# Editing a nanobody against Azoarcus acylphosphatase

The starting design was a 121-residue nanobody set against the helices and a neighbouring strand of acylphosphatase from Azoarcus sp.

Target sequence: MPDPDSTLAARLLRIRGRVQGVSYRASAQREAQRLGLSGWVRNRHDGSVEALVCGPADTVERFIAWAHVGPPAASVSAIEVGDAAPTDGAGFDCLPTC

Starting binder: QVQLVESGGGMVQPGGSLRLSCAASGFTFSKTAMSWVRRAPGKGPEWVSTISSKHGTTSYAESVEGRFTISRDNAKNTLYLQMNSLKPEDTALYYCAKIVPLGRNTTKPYWGQGTQVTVSS

Numbering is sequential along each chain and follows no antibody scheme. Nothing was measured in a laboratory: structures were computed, and outcomes came from a prediction model's assessment of the interface.

In the binder's second hypervariable loop, CDR2, Ser52, Ser53, Thr57 and Ser59 hydrogen-bonded to a charged helical patch made of target Asp58, Glu61 and Arg62, while binder His55 reached target Asp5. In CDR3, binder Asn105 and Thr107 paired backbone to backbone with target strand residues Val81 and Ile79. In the framework, binder Val37 and Trp47 covered target Val69, and binder Glu62 and Glu65 formed salt bridges with target Arg30 and Arg34.

Each variant was made from the template, the best design so far, and compared with it.

## K54Y, T58F and T107V

With K54Y, T58F and T107V in place, predicted binding fell sharply, and the variant could not be placed reliably. Binder Lys54 and Thr58 had only grazed the target, whereas Thr107 had hydrogen-bonded to target His68 and the Ile79 backbone. Valine has threonine's shape without its hydroxyl, a plausible cost, although the new aromatic rings may also have interfered.

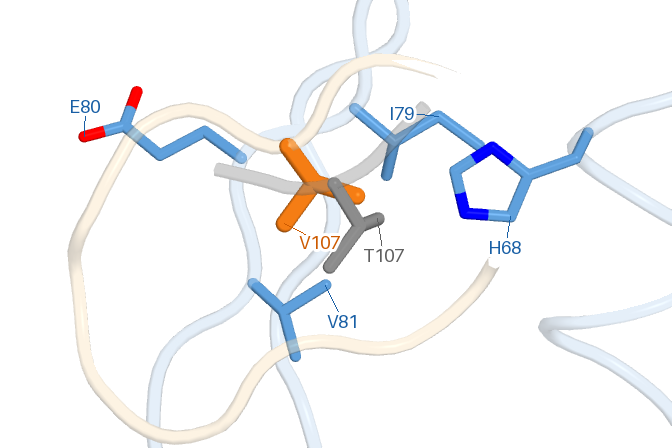
T107V beside target His68, Ile79, Glu80 and Val81, with the old side chain gray, the new one orange and target residues blue. Only one of the repeated predictions is pictured each time, with dashes for its possible hydrogen bonds; the text counts only contacts that most of the models share.

## S52T, S53N and T57V

When the binder took on S52T, S53N and T57V, its modelled engagement was severely impaired, leaving no dependable pose. Binder Ser52 had hydrogen-bonded to target Asp58, binder Ser53 to target Glu61, and binder Thr57 to target Asp58 and Arg62. Valine's side chain offers these charged groups no hydrogen bond, but its effect was not isolated.

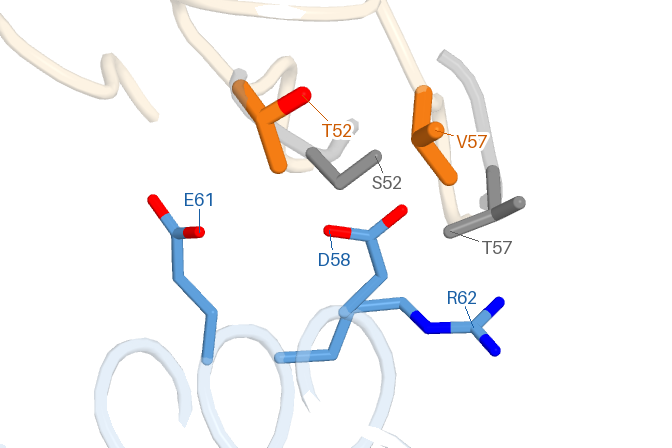
S52T and T57V with target Asp58, Glu61 and Arg62.

## S59L and I99S

The S59L and I99S variant was predicted to engage far less strongly than the template, and its position was uncertain. Binder Ser59 had hydrogen-bonded to target Arg62, and binder Ile99 had rested against target Ala65 and His68. A polar contact residue became greasy and a greasy one small and polar, so either edit could have been responsible.

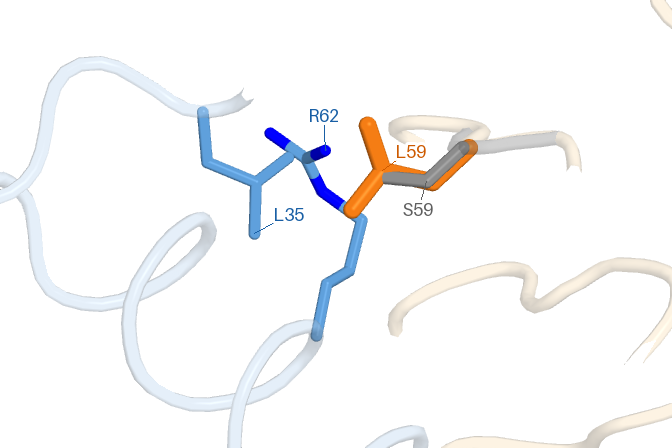
S59L near target Leu35 and Arg62, with the variant laid onto the earlier design's pose.

## S52I

The binder was modified through S52I alone, and its predicted affinity fell steeply. No trustworthy complex emerged. Binder Ser52 had nestled against target Asp58 and Arg62, hydrogen-bonding to the aspartate. Isoleucine probably fitted poorly because it put hydrocarbon bulk where a hydroxyl had satisfied a carboxylate.

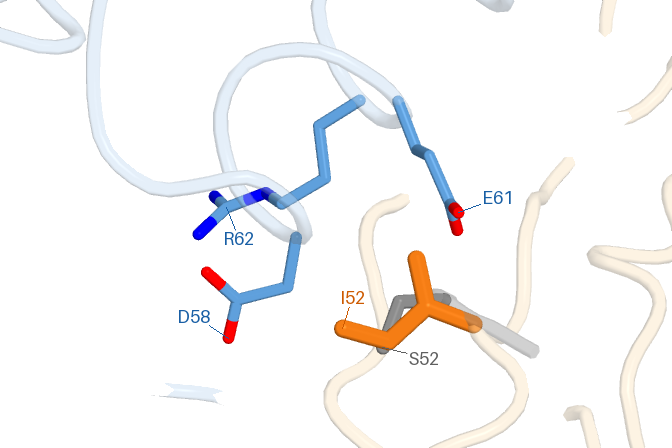
S52I with target Asp58, Glu61 and Arg62.

## A33S and N105S

Computed binding after A33S and N105S was far worse than the template's, with no reliable placement. Binder Ala33 had touched target Glu61, and binder Asn105 had paired with the backbone of target Val81. Serine can make the same backbone bond, so the old contacts offered no clear explanation.

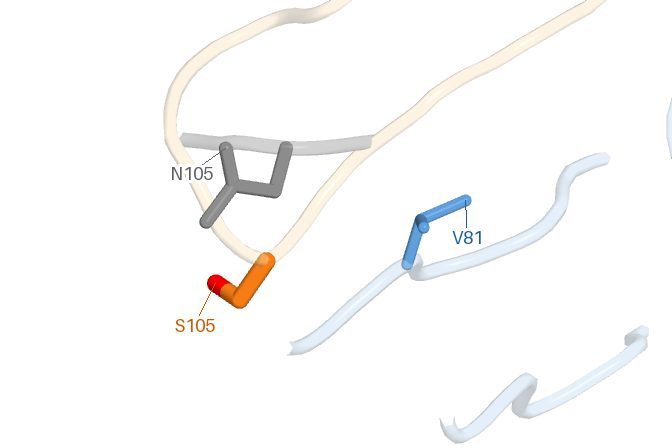
N105S beside target Val81.

## T50M and S53H

For the T50M and S53H variant, the interface was predicted to bind much worse, and its geometry was unresolved. Binder Thr50 had lain against target Arg62 and Ala65, while binder Ser53 had hydrogen-bonded to target Glu61. Both replacements were larger and may have crowded the helix.

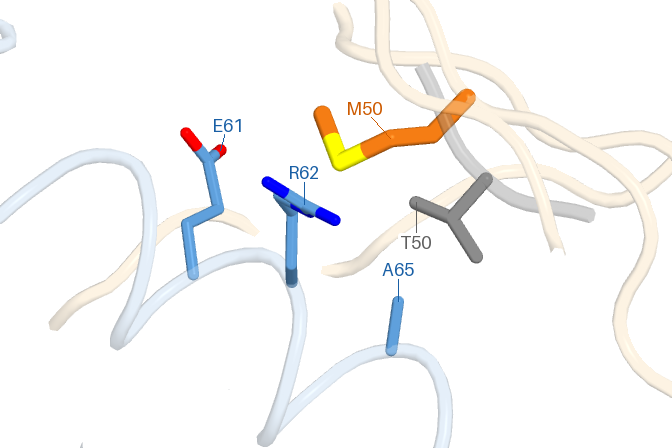
T50M with target Glu61, Arg62 and Ala65.

## S53K, K54S and P109H

With S53K, K54S and P109H in place, expected binding dropped far below the template's, and no convincing pose remained. Lysine might seem suited to target Glu61, but its long side chain may not reproduce the close hydrogen bond of binder Ser53. Binder Pro109, which had leaned on target His68, changed too, so the cause stayed open.

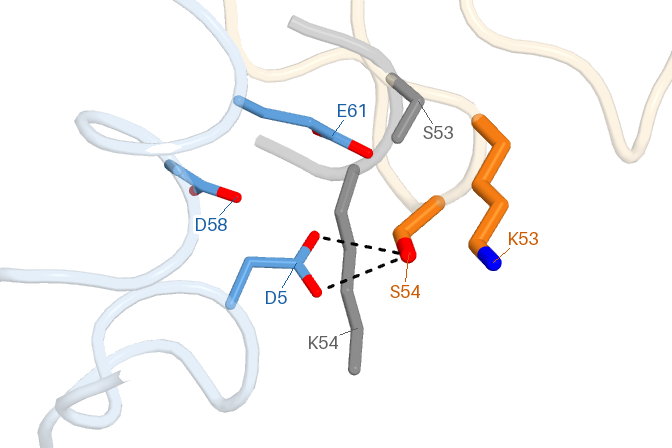
K54S and S53K with target Asp5, Asp58 and Glu61.

## T106N

Once the binder took on T106N, its predicted engagement was greatly impaired, and it could not be positioned with confidence. Binder Thr106 had only brushed target Ala78, Ile79 and Glu80, so contacts explained little. One possibility is that beta-branched threonine supported the extended backbone its neighbours used for strand pairing, a shape asparagine favors less.

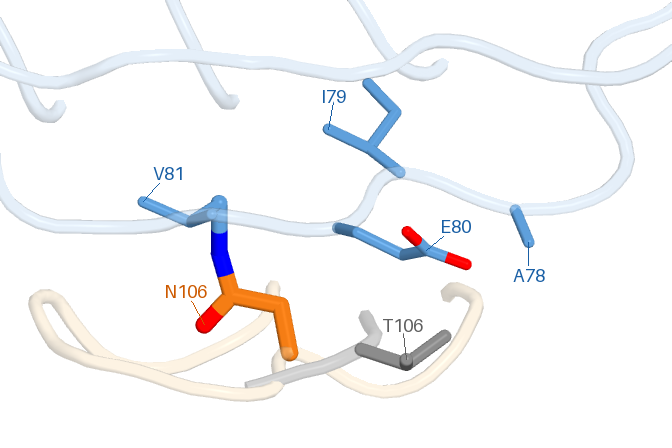
T106N alongside target Ala78, Ile79, Glu80 and Val81.

## A33L, R104G and T106I

The A33L, R104G and T106I variant engaged the target more strongly in the prediction and became the template. Binder Leu33 kept the contact with target Glu61 and also reached Arg62. Binder Ile106, still beta-branched, settled against target Glu80, while binder position 104 made no lasting contact before or after.

Charged side chains have hydrocarbon stems, and covering these may have helped, though no edit could be credited alone. The gain came despite some losses, including the backbone hydrogen bond from binder Ser53 to target Glu61.

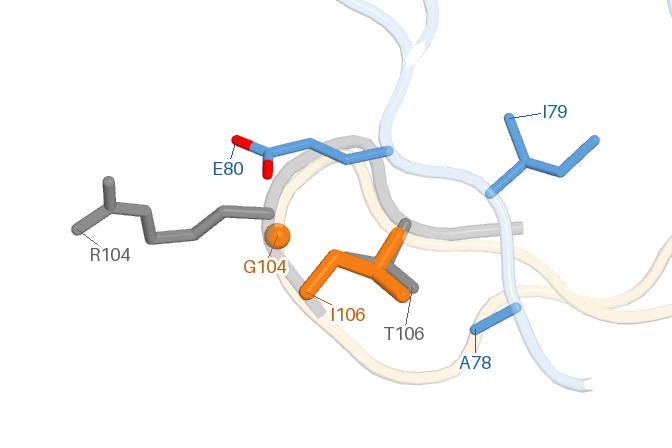
T106I and R104G with target Ala78, Ile79 and Glu80.

## N105G

The binder was modified through N105G, and its computed affinity fell sharply. Glycine kept the backbone pairing with target Val81. However, binder Asn105 in this template had also lain against target Glu80 and Val81 and made a further hydrogen bond to the Val81 backbone. Losing these contacts, or loosening the loop, may have been costly.

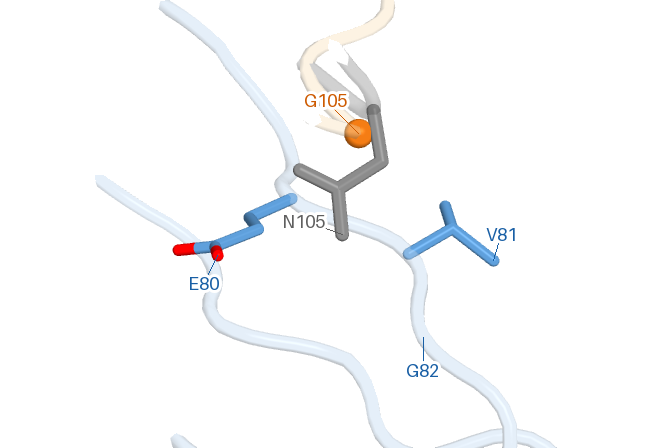
N105G with target Glu80, Val81 and Gly82.

## S52T

Predicted binding after S52T was on par with that of the template, which was retained. Binder Ser52 had by now only skimmed target Asp58, whereas Thr52 hydrogen-bonded to it and rested against both it and target Arg62. Meanwhile, binder Leu33 traded target Arg62 for Ala65. Set beside S52I, this suggested that a branch was acceptable if the hydroxyl stayed.

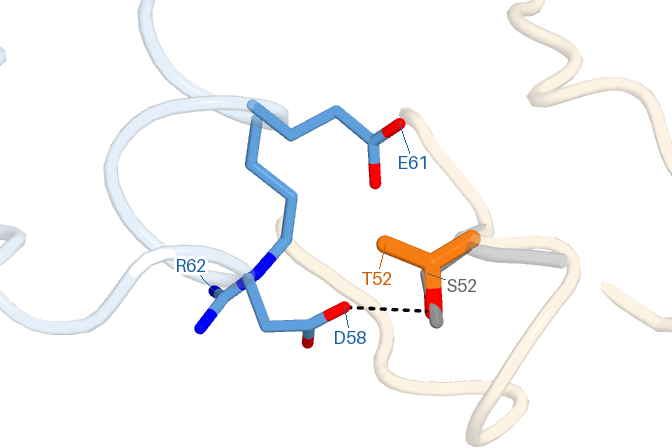
S52T with target Asp58, Glu61 and Arg62.

## H55P

For the H55P variant, the modelled interface bound far worse. Binder His55 had touched and hydrogen-bonded to target Asp5, but proline made no stable contact. Binder Leu33 and Ile99 also lost contact with target Arg62 and Ile64, respectively. Proline restricts the backbone and lacks an amide hydrogen, so it may have distorted CDR2.

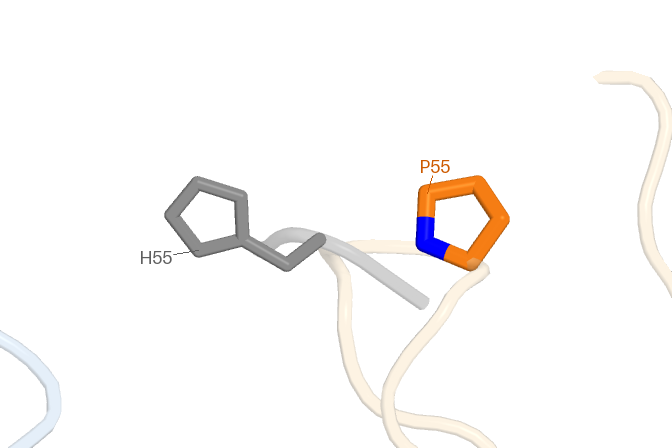
H55P with the old binder laid onto the new pose and no target residue near enough to draw.

## T57S

With T57S in place, predicted binding rose, and the edit was carried forward. Like threonine, binder Ser57 hydrogen-bonded to target Asp58 and lay against Arg62, so the contacts did not explain the gain. Dropping a methyl group while keeping the hydroxyl may have eased the fit.

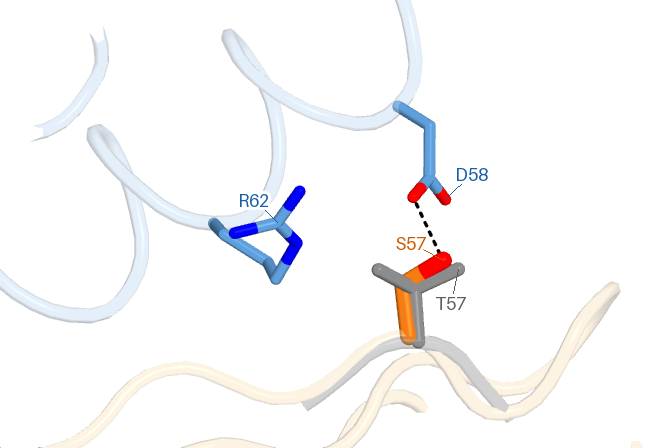
T57S with target Asp58 and Arg62.

## G56N, V100L and N105G

When the binder took on G56N, V100L and N105G, its expected engagement was preserved, and the template stood. Binder positions 56 and 100 had no persistent target contact before or after, and Gly105 kept the backbone bond to target Val81. The companion edits may have offset a cost of glycine, but the contacts did not show how.

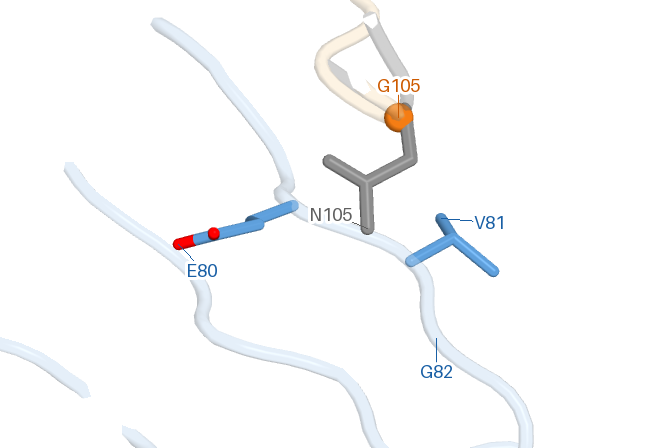
N105G near target Glu80, Val81 and Gly82.

## T58Q

The T58Q variant was predicted to engage about as strongly as the template and was not kept. Both side chains at binder position 58 merely grazed target Arg62, consistent with a peripheral role.

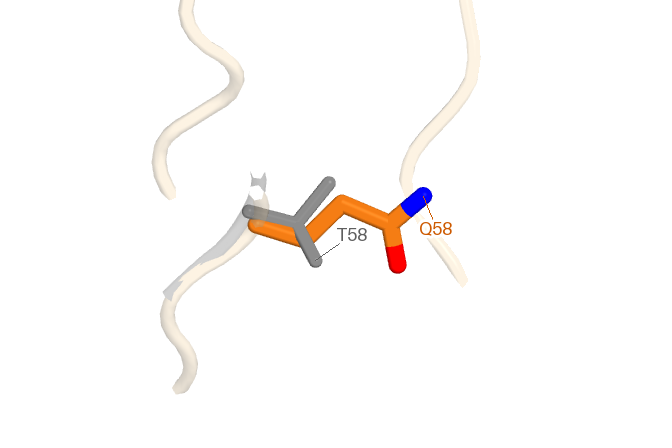
T58Q, with no target residue close enough to draw.

## N105G on the Ser57 template

The binder was again modified through N105G alone, and its predicted affinity fell steeply. The backbone bond to target Val81 survived, but binder Ile106 lost its packing against target Glu80, as did binder Ser57 against target Arg62. New contacts, such as binder Lys108 with target Ala78, evidently did not compensate. This suggested that G56N, V100L or both, rather than Ser57, had made glycine tolerable.

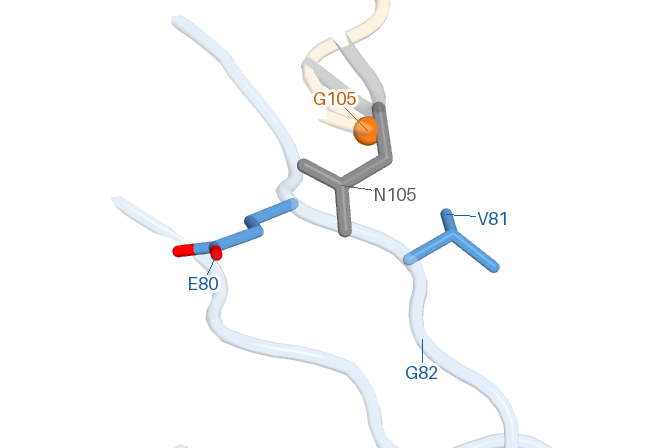
N105G beside target Glu80, Val81 and Gly82.

## S52T and P109L

Computed binding after S52T and P109L was better than the template's, and both edits were adopted. Binder Thr52 again hydrogen-bonded to target Asp58 and touched Arg62, and binder Leu109 replaced proline against target His68. Binder Thr50 also regained contact with target Ala65. Since S52T had been neutral on an earlier template, leucine's larger nonpolar surface plausibly contributed, but P109L was never tried alone.

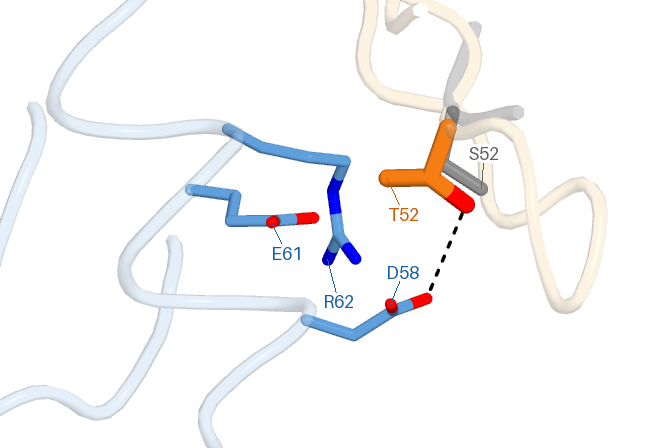
S52T near target Asp58, Glu61 and Arg62.

## H55Y

For the H55Y variant, the interface was predicted to bind about the same, so histidine stayed. Binder His55 had rested against target Asp5 and Asp58, while tyrosine kept only the Asp58 contact. Target Asp5 thus seemed dispensable, supporting a backbone explanation for H55P.

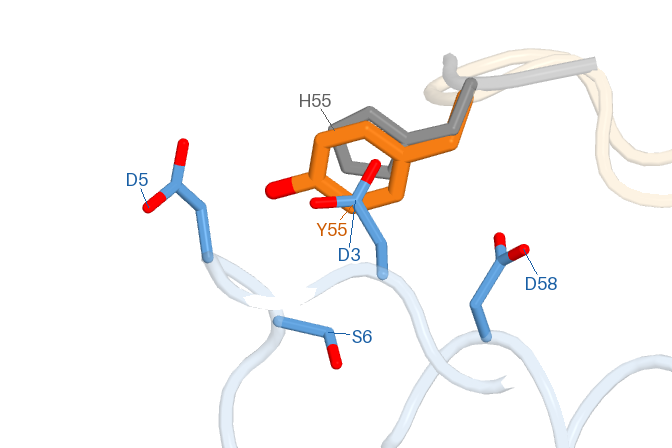
H55Y with target Asp3, Asp5, Ser6 and Asp58.

## T32N, G56N and K108E

With T32N, G56N and K108E in place, predicted binding stayed level, and the template was unchanged. Binder positions 32 and 56 still made no consistent target contact. Binder position 108 only brushed target His68 and Ser77 with either charge, which may be why the reversal was tolerated.

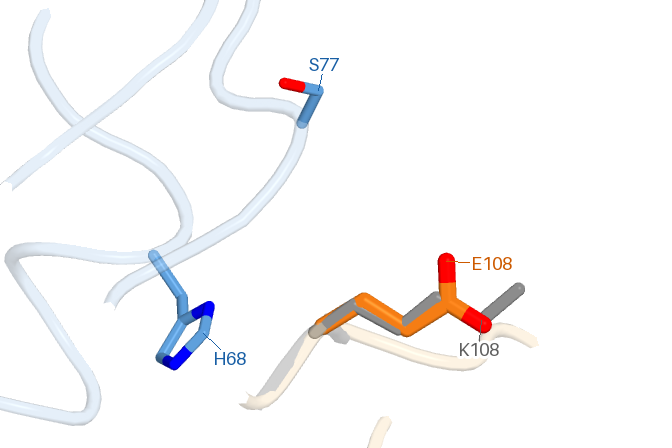
K108E with target His68 and Ser77.

## The final design and what the target wants

The best design carried A33L, S52T, T57S, R104G, T106I and P109L. It was predicted to bind far better than the start, with a confidently modelled interface.

Final binder: QVQLVESGGGMVQPGGSLRLSCAASGFTFSKTLMSWVRRAPGKGPEWVSTITSKHGSTSYAESVEGRFTISRDNAKNTLYLQMNSLKPEDTALYYCAKIVPLGGNITKLYWGQGTQVTVSS

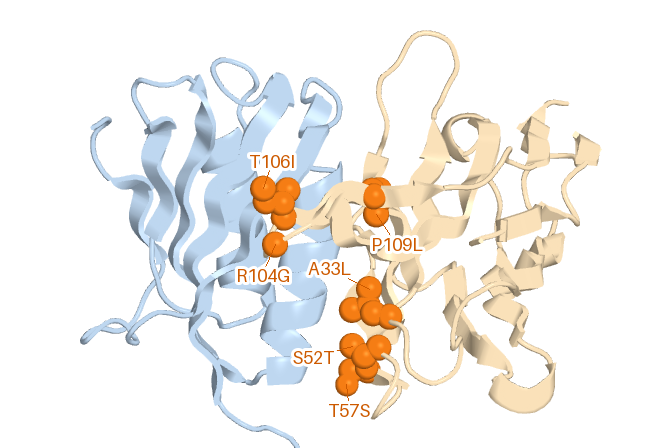
The whole final complex, with the target pale blue, the binder pale orange and side chains that differ from the start as orange spheres.

Against target Asp58 and Arg62, the predictions favor small hydroxyl-bearing binder residues: Thr52, Ser57 and Ser59. Along the same helix, they favor nonpolar packing, with binder Leu33 on target Glu61 and Ala65, and binder Ile99 and Leu109 on target His68. At the target strand, they favor binder Asn105 and Thr107 for hydrogen bonding, with a beta-branched residue such as Ile106 between them. Several of these preferences rest on combined edits. The framework's packing on target Trp66 and Val69 and its salt bridges to target Arg30 and Arg34 persisted but were never tested.

The predictions argue against isoleucine at binder position 52, proline at 55, asparagine at 106 and an unaccompanied glycine at 105. Less directly, they discourage enlarging binder Ser53, shrinking Ile99, or removing the hydroxyls at 57, 59 and 107.